User: The target is the hydrogenase maturation nickel metallochaperone HypA from Thermoplasmata.

Target sequence: MHYHVPASEEIVVAIYKALKKHGTIDSQTKMRDMVMEELHMLDRKYRVSPQRVRKLAVKAGFIRMEIKSREGEGEISRCPVCNSKLKKIKNFSLWGKQVIIGYRCPVCNYKSGVKKQIPTRYIFHLNEGSDGSNDPMEIIIK

Starting binder: EEEEVKKAKKEYKKLLKKFRKSGGFSIADIKALAAAWDKIQRAEERLEKAKKKKKKKKKKKKK

Backbone model:
């Protein structure tokens, strides 16, 4: 059986349609399955991975993503949502030295404190209330 | 009915082409393509209903 690969734009539209139809979708696997359901209306041979759906969802301006996580050990270096290198958030200590107080992803606006977070579940919310300028995506870590 | 499906698919492909050239994911483009997608689905549903009616009429003629 030959698979077809949908265009990134078709996947983004399928994400939008799935969230409009189902509301909040509470896992990466469920998100992919619902996106596949939409895509199969166009071409039953379309296939897409959950990771590709998540990464495209991050780039779209209509999604609020909630990430459930646990604390891990070690230093955080990459965004758990989009795998981009994180930028350090610095402030001054009581002794005048700069210290790292957290990390921020420049691509998807993920923010964390100093402790490593290991994602355990991704929850996708439709964010239509945003007017789309600089508030389109919000990532909440619990 | 079949022409309606072909027209809807042609409109969808035109919008997809424009969307791919834009290089971004504007909400206006997403909504436009979603609407064209819905038109295809509705046209296909009408076509399927028409095919079922034609099958029933042909079976009655043969009897």
């Amino acid at each position: 059986m030959h698979y077809h690969v949908p265009a990134s734009e078709e996947i983004v539209v399928a994400i939008y349609k799935a969230l409009k139809k189902h509301g909040t979708i509470d896992s990466q696997t469920k998100m992919r399955d619902m996106v596949m359901e939409e895509l199969h209306m166009l071409d039953r041979k379309y296939r897409v991975s959950p990771q590709r759906v998540r990464k495209l969802a991050v780039k779209a301006g209509f999604i609020r993503m909630e990430i459930k996580s646990r604390e891990g050990e070690g230093e955080i270096s990459r965004c758990p949502v989009c795998n981009s290198k994180l930028k350090k958030i610095k402030n001054f200590s009581l002794w005048g030295k700069q210290v790292i107080i957290g990390y921020r992803c420049p691509v998807c606006n993920y923010k964390s404190g100093v402790k490593k977070q290991i994602p355990t579940r991704y929850i996708f919310h439709l964010n239509e209330g945003s007017d789309g300028s600089n508030d389109p995506m919000e990532i909440i870590i619990k | 009915e079949e022409e309606e499906v072909k027209k809807a698919k042609k409109e969808y492909k035109k919008l997809l082409k424009k969307f791919r050239k834009s290089g971004g994911f504007s909400i206006a483009d997403i909504k436009a393509l979603a609407a064209a997608w819905d038109k295809i689905q509705r046209a296909e549903e009408r076509l399927e209903k028409a095919k079922k009616k034609k099958k029933k009429k042909k079976k009655k003629k043969k009897k």

All structures and binding effects here are computed predictions, not laboratory measurements.

Does K31Y+D38R+Q41L bind better or worse than the starting design?

Model: Far worse, by prediction. In the starting binder's second helix, Lys31 touches target Tyr16, Asp38 forms a salt bridge with target Lys17, and Gln41 meets target Met41. The variant has no reliable placement. Arginine may repel that lysine, though no change is tested alone.

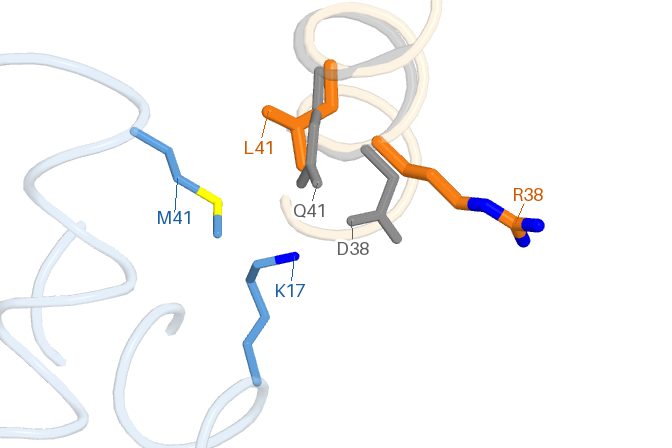
Q41L and D38R overlaid on the earlier pose near Lys17 and Met41, with old side chains gray, new ones orange and target residues blue. Each close-up shows one of several predicted models, with close polar atoms joined by dashes; some don't hold up in repeat predictions, and the text doesn't count them.

User: Evaluate R20K+F25M+I40V against the running best.

Model: It probably matches the starting design, which stays. The binder's first-helix Lys20 gives up arginine's salt bridge to target Glu9, and its loop Met25 keeps target Glu9 and Val12 but loses Lys59. Position 40 hardly participates. A new bridge from binder Lys31 to target Glu128 may compensate.

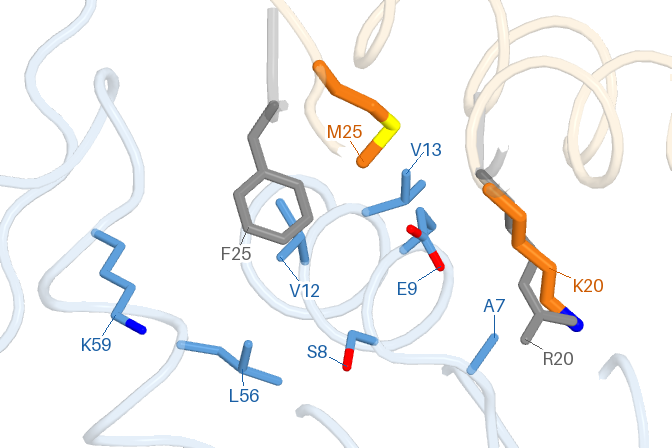
F25M and R20K near target Ala7, Glu9, Val12 and Lys59.

User: What affinity change is expected for R20F+I30V+A34E?

Model: A decrease. Binder Glu34 gains salt bridges to target Lys17 and Lys20, but binder Phe20 cannot bridge to target Glu9. The smaller valine at position 30 also loses target Val12, perhaps loosening a hydrophobic patch.

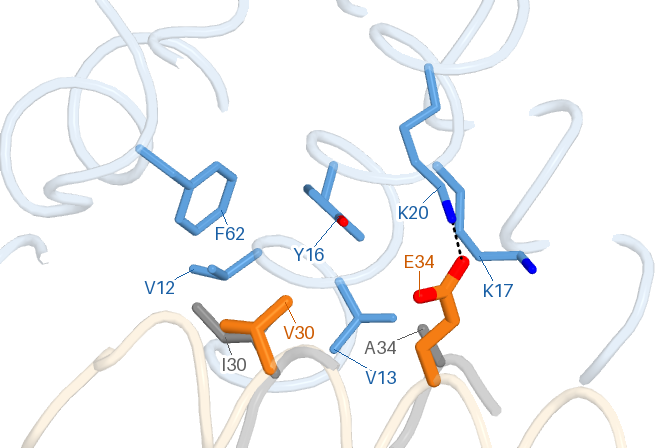
I30V and A34E near target Val12, Tyr16, Lys17 and Lys20.

User: What happens with K31A+D38Q+Q41N?

Model: Binding probably deteriorates sharply, and the docking becomes uncertain. Shorter side chains could lose target Tyr16 and Met41, while neutral glutamine cannot form a salt bridge with target Lys17.

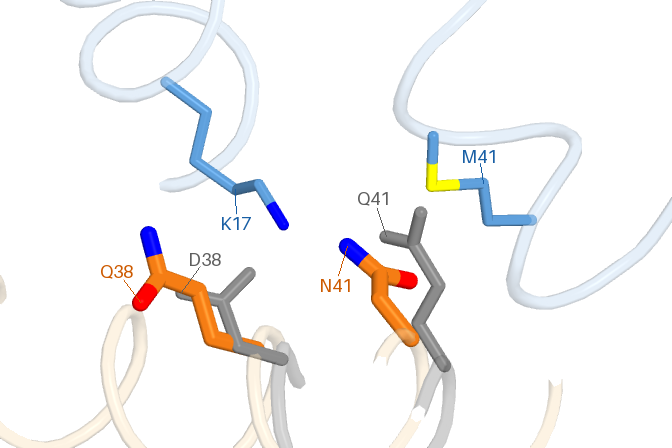
Q41N and D38Q near target Lys17 and Met41.

User: I'm considering ordering E1Y+F19V+K31F. Is it better or worse?

Model: Much worse, as modelled. The binder's first residue stays off the target, and its Phe31 retains target Tyr16. Valine at position 19 only grazes target Glu9, so losing that first-helix ring may be the cost.

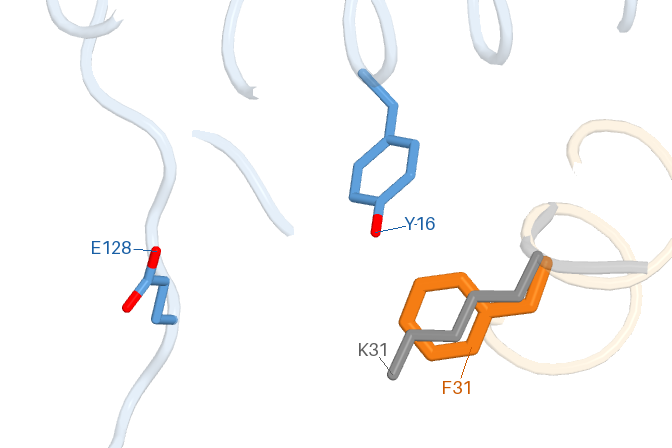
K31F near target Tyr16 and Glu128.

User: How does Y12N+A34K+W37Y compare?

Model: It probably underperforms badly, with no dependable pose. Binder Tyr12 ordinarily hydrogen-bonds to target Glu10 and touches Leu42, while binder Trp37 spans target Val13, Ala14, Lys17, Glu38, Leu39 and Leu42. Both shrink, and lysine replaces an alanine facing target Lys17, possibly adding repulsion.

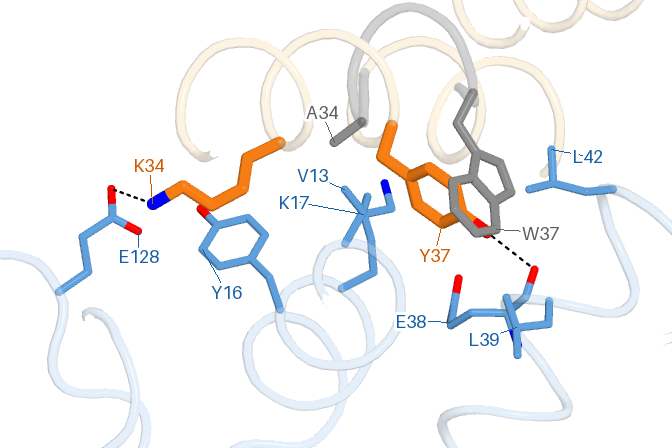
W37Y and A34K near target Val13, Lys17, Glu38 and Leu42.

User: What is the expected effect of Y12Q+L33F+D38H on affinity?

Model: A large decrease, leaving the binding mode unclear. The binder gives up Tyr12's ring and Asp38's negative charge, and phenylalanine may crowd target Val13 where leucine fits.

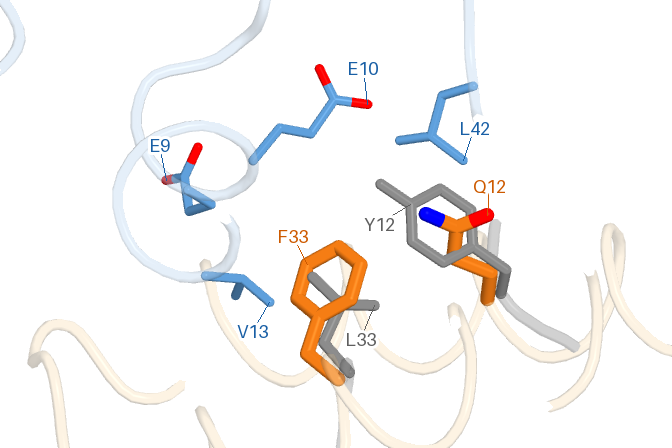
Y12Q and L33F near target Glu10, Val13 and Leu42.

User: What if the binder carries Y12H+I27L+I30L?

Model: Binding probably falls steeply. Binder His12 loses tyrosine's hold on target Glu10 and Leu42. In the second helix, Leu27 trades target Phe62 for Met137, and Leu30 loses target Tyr16, suggesting that shape matters as well as hydrophobicity.

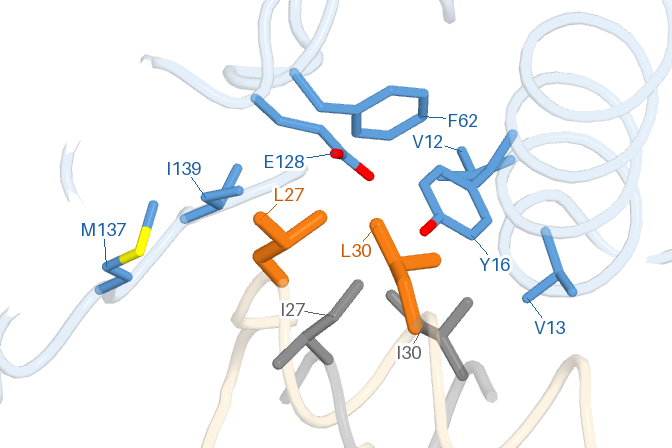
I30L and I27L near target Val12, Tyr16, Phe62 and Met137.

User: Is R20K+G24D+I27M better or worse than the running best?

Model: Better; predicted binding improves, and this candidate becomes the running best. Binder Met27 keeps target Tyr16 and Phe62, Lys20 touches target Glu9 without the salt bridge, and the binder's loop Asp24 makes no lasting contact. Flexible methionine may fit the rings better, but the contacts don't explain the gain.

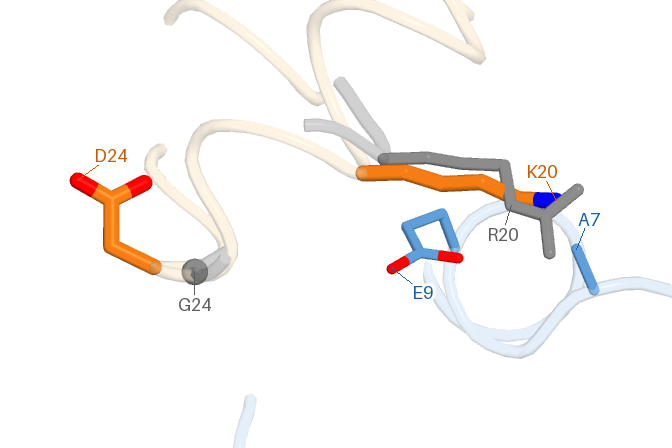
R20K and G24D near target Ala7 and Glu9.

User: Evaluate M27Q+L33I+W37L against that design.

Model: It probably underperforms. Binder Gln27 hydrogen-bonds to target Gly61's backbone but loses Tyr16, while binder Ile33 retains target Val13. Leucine keeps only target Lys17 and Leu42 of tryptophan's partners, and the hydrogen bond to target Glu10 disappears. Thinner packing plausibly outweighs the gains.

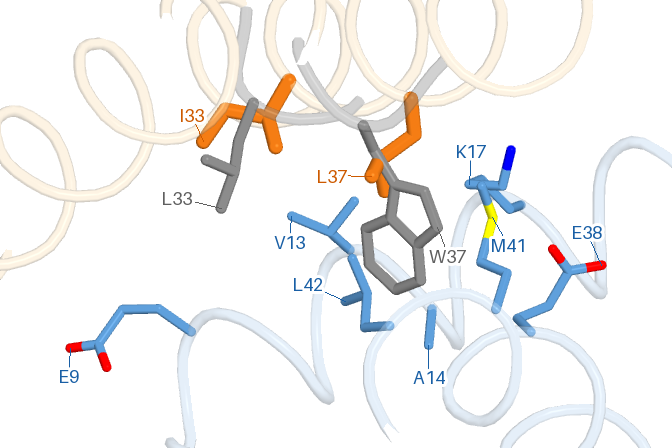
W37L and L33I near target Val13, Lys17 and Leu42.

User: How should affinity respond to F19Y+K20G+L33E?

Model: A large decrease is predicted. Binder Tyr19 and Gly20 largely release target Glu9, and glycine may weaken the first helix. Binder Glu33 still touches target Val13, but sets a charge against a hydrophobic side chain.

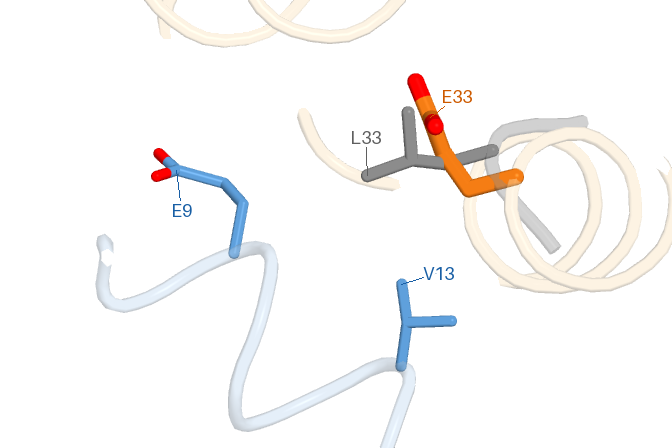
L33E near target Glu9 and Val13.

User: What does Y12N+L16V+L33P do to binding?

Model: It probably deteriorates greatly, with no trustworthy arrangement emerging. Both binder residues resting against target Glu10 get shorter, and proline could disrupt the second helix opposite target Val13.

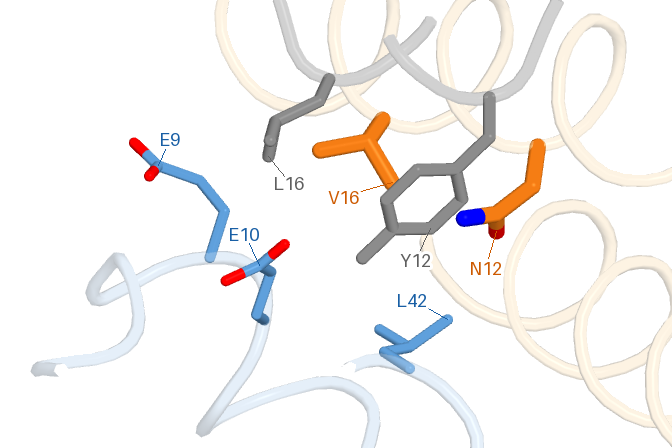
Y12N and L16V near target Glu9, Glu10 and Leu42.

User: Would L16M+I30V+K31D bind better or worse?

Model: Worse; predicted binding drops. Binder Met16 adds target Glu9, and Asp31 hydrogen-bonds to target Tyr16. However, binder Val30 again misses target Val12, and binder Tyr12 loses its hydrogen bond to target Glu10, which may matter more.

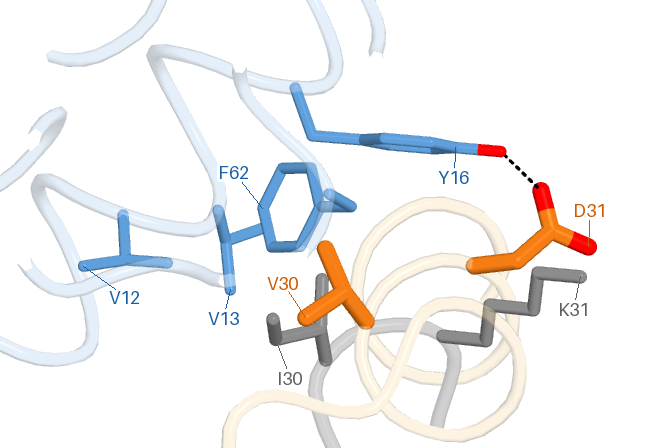
I30V and K31D near target Val12, Val13, Tyr16 and Phe62.

User: Evaluate E2P+S26T+K31F against the running best.

Model: It probably outperforms it, and is carried forward. Binder Pro2 and Thr26 have no stable target partners. Phe31 replaces the binder's lysine against target Tyr16, plausibly improving aromatic packing, and binder Phe25 gains target Leu56. K31F also appears in the much weaker E1Y+F19V+K31F, so its own contribution is uncertain.

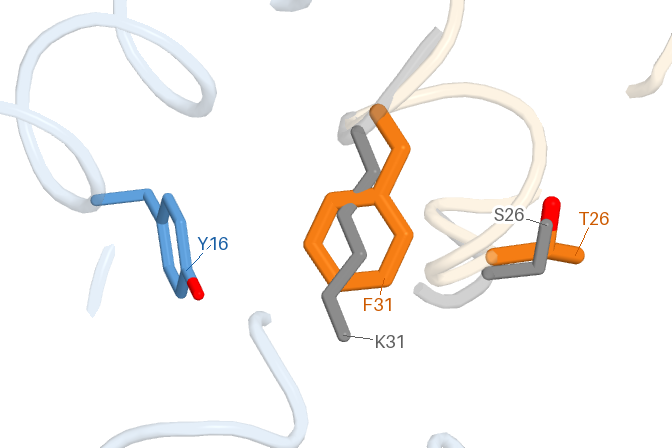
K31F and S26T near target Tyr16.

User: What affinity change is expected for F19G+F25Y+I30D?

Model: A steep decrease. Binder Gly19 scarcely reaches target Glu9, Tyr25 loses target Val12, Leu56 and Lys59, and Asp30 leaves target Val12, Tyr16 and Phe62. A charge probably suits that hydrophobic patch poorly.

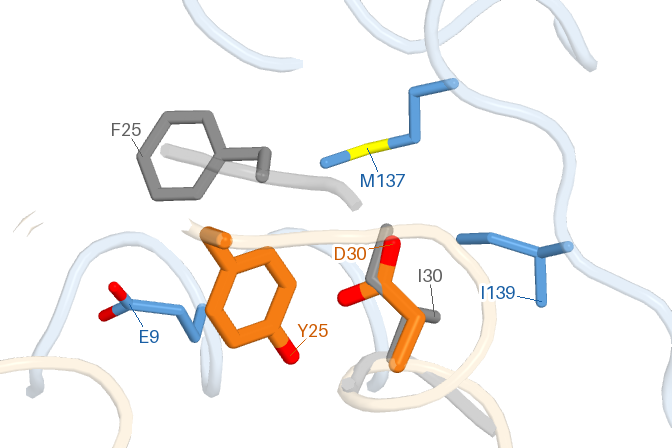
F25Y and I30D, with the old binder overlaid on the new pose, near target Glu9, Met137 and Ile139.

User: What happens with M27F+I30D+W37F?

Model: Binding probably deteriorates severely, and the model cannot settle on a pose. Aspartate again replaces the isoleucine facing target Val12, Tyr16 and Phe62. Phenylalanine is more rigid than methionine and smaller than tryptophan, so either site could also suffer.

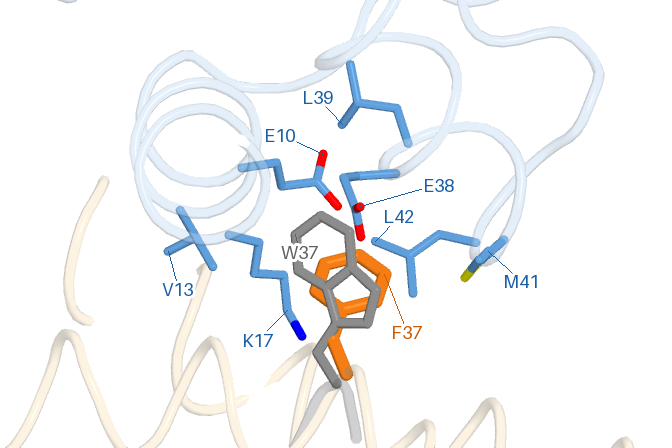
W37F overlaid on the earlier pose near target Val13, Lys17, Leu39 and Leu42.

User: Does K13F+F25M+W37H bind better or worse?

Model: Neither; predicted binding is about the same, so the running best stays. Binder His37 loses target Val13, Ala14 and Leu39, but gains Met41 and a hydrogen bond to Glu38's backbone, perhaps compensating. Binder Met25 keeps target Glu9 and Val12 while losing Leu56 and Lys59, and binder Phe13 only brushes the target.

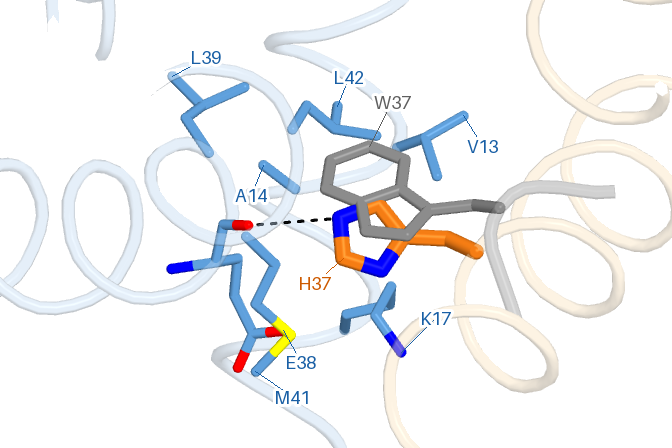
W37H near target Lys17, Glu38, Met41 and Leu42.

User: How does Y12R+F25D+W37H compare?

Model: It probably underperforms by a wide margin, with no credible placement. Histidine is tolerated in the previous candidate, so suspicion falls on losing binder Tyr12 and putting aspartate near target Glu9 and Val12.

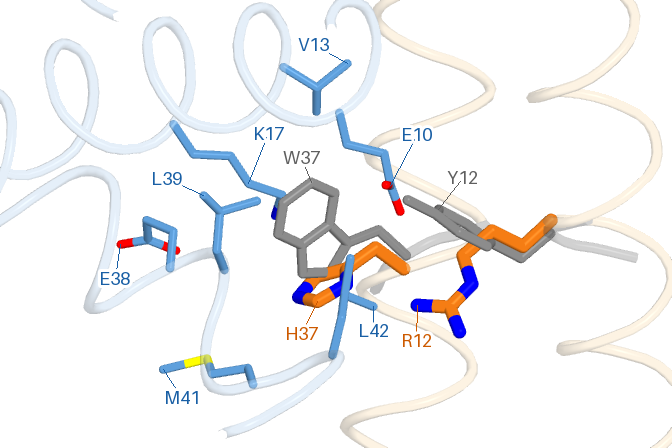
W37H and Y12R overlaid on the earlier pose near target Glu10, Glu38 and Leu42.

User: What is the expected effect of F25A+W37N+D38E on affinity?

Model: A large decrease, with the docking unresolved. Glutamate preserves the charge facing target Lys17, but removing two large aromatic side chains probably strips away much of the binder's packing surface.

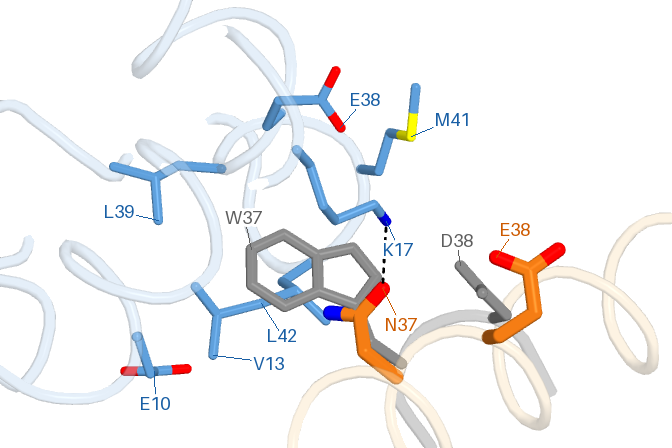
W37N and D38E near target Val13, Lys17, Glu38 and Leu42.

User: Which design is best overall, and what does this target want?

Model: The best combines R20K+G24D+I27M with E2P+S26T+K31F. It is predicted to bind far better than the starting design, with a confidently modelled interface.

Final binder: EPEEVKKAKKEYKKLLKKFKKSGDFTMADIFALAAAWDKIQRAEERLEKAKKKKKKKKKKKKK

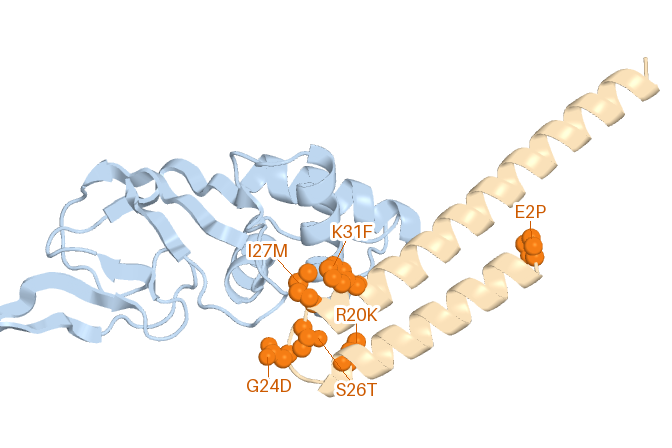
The whole final complex, with the target pale blue, the binder pale orange and side chains differing from the start as orange spheres.

The predictions favor a largely hydrophobic face with polar contacts at its edges, though grouped changes leave individual contributions uncertain. On the binder's first helix, they favor Tyr12 hydrogen-bonding to target Glu10, with Leu16 alongside, and Phe19 and Lys20 against target Glu9. Every candidate replacing binder Tyr12 or Phe19 fares far worse. Loop position 25 suits phenylalanine or methionine against target Val12.

On the second helix, they favor Met27, Ile30 and Phe31 around target Tyr16, with the first two also reaching target Phe62, and Leu33 against target Val13. Binder Trp37 gives broad coverage, although histidine appears workable. Binder Asp38 pairs with target Lys17, and Gln41 meets target Met41.

The predictions argue against charges at binder positions 25, 30 and 33, glycine or proline within the contacting helices, replacing binder Asp38, and giving up hydrophobic packing for an extra polar bond.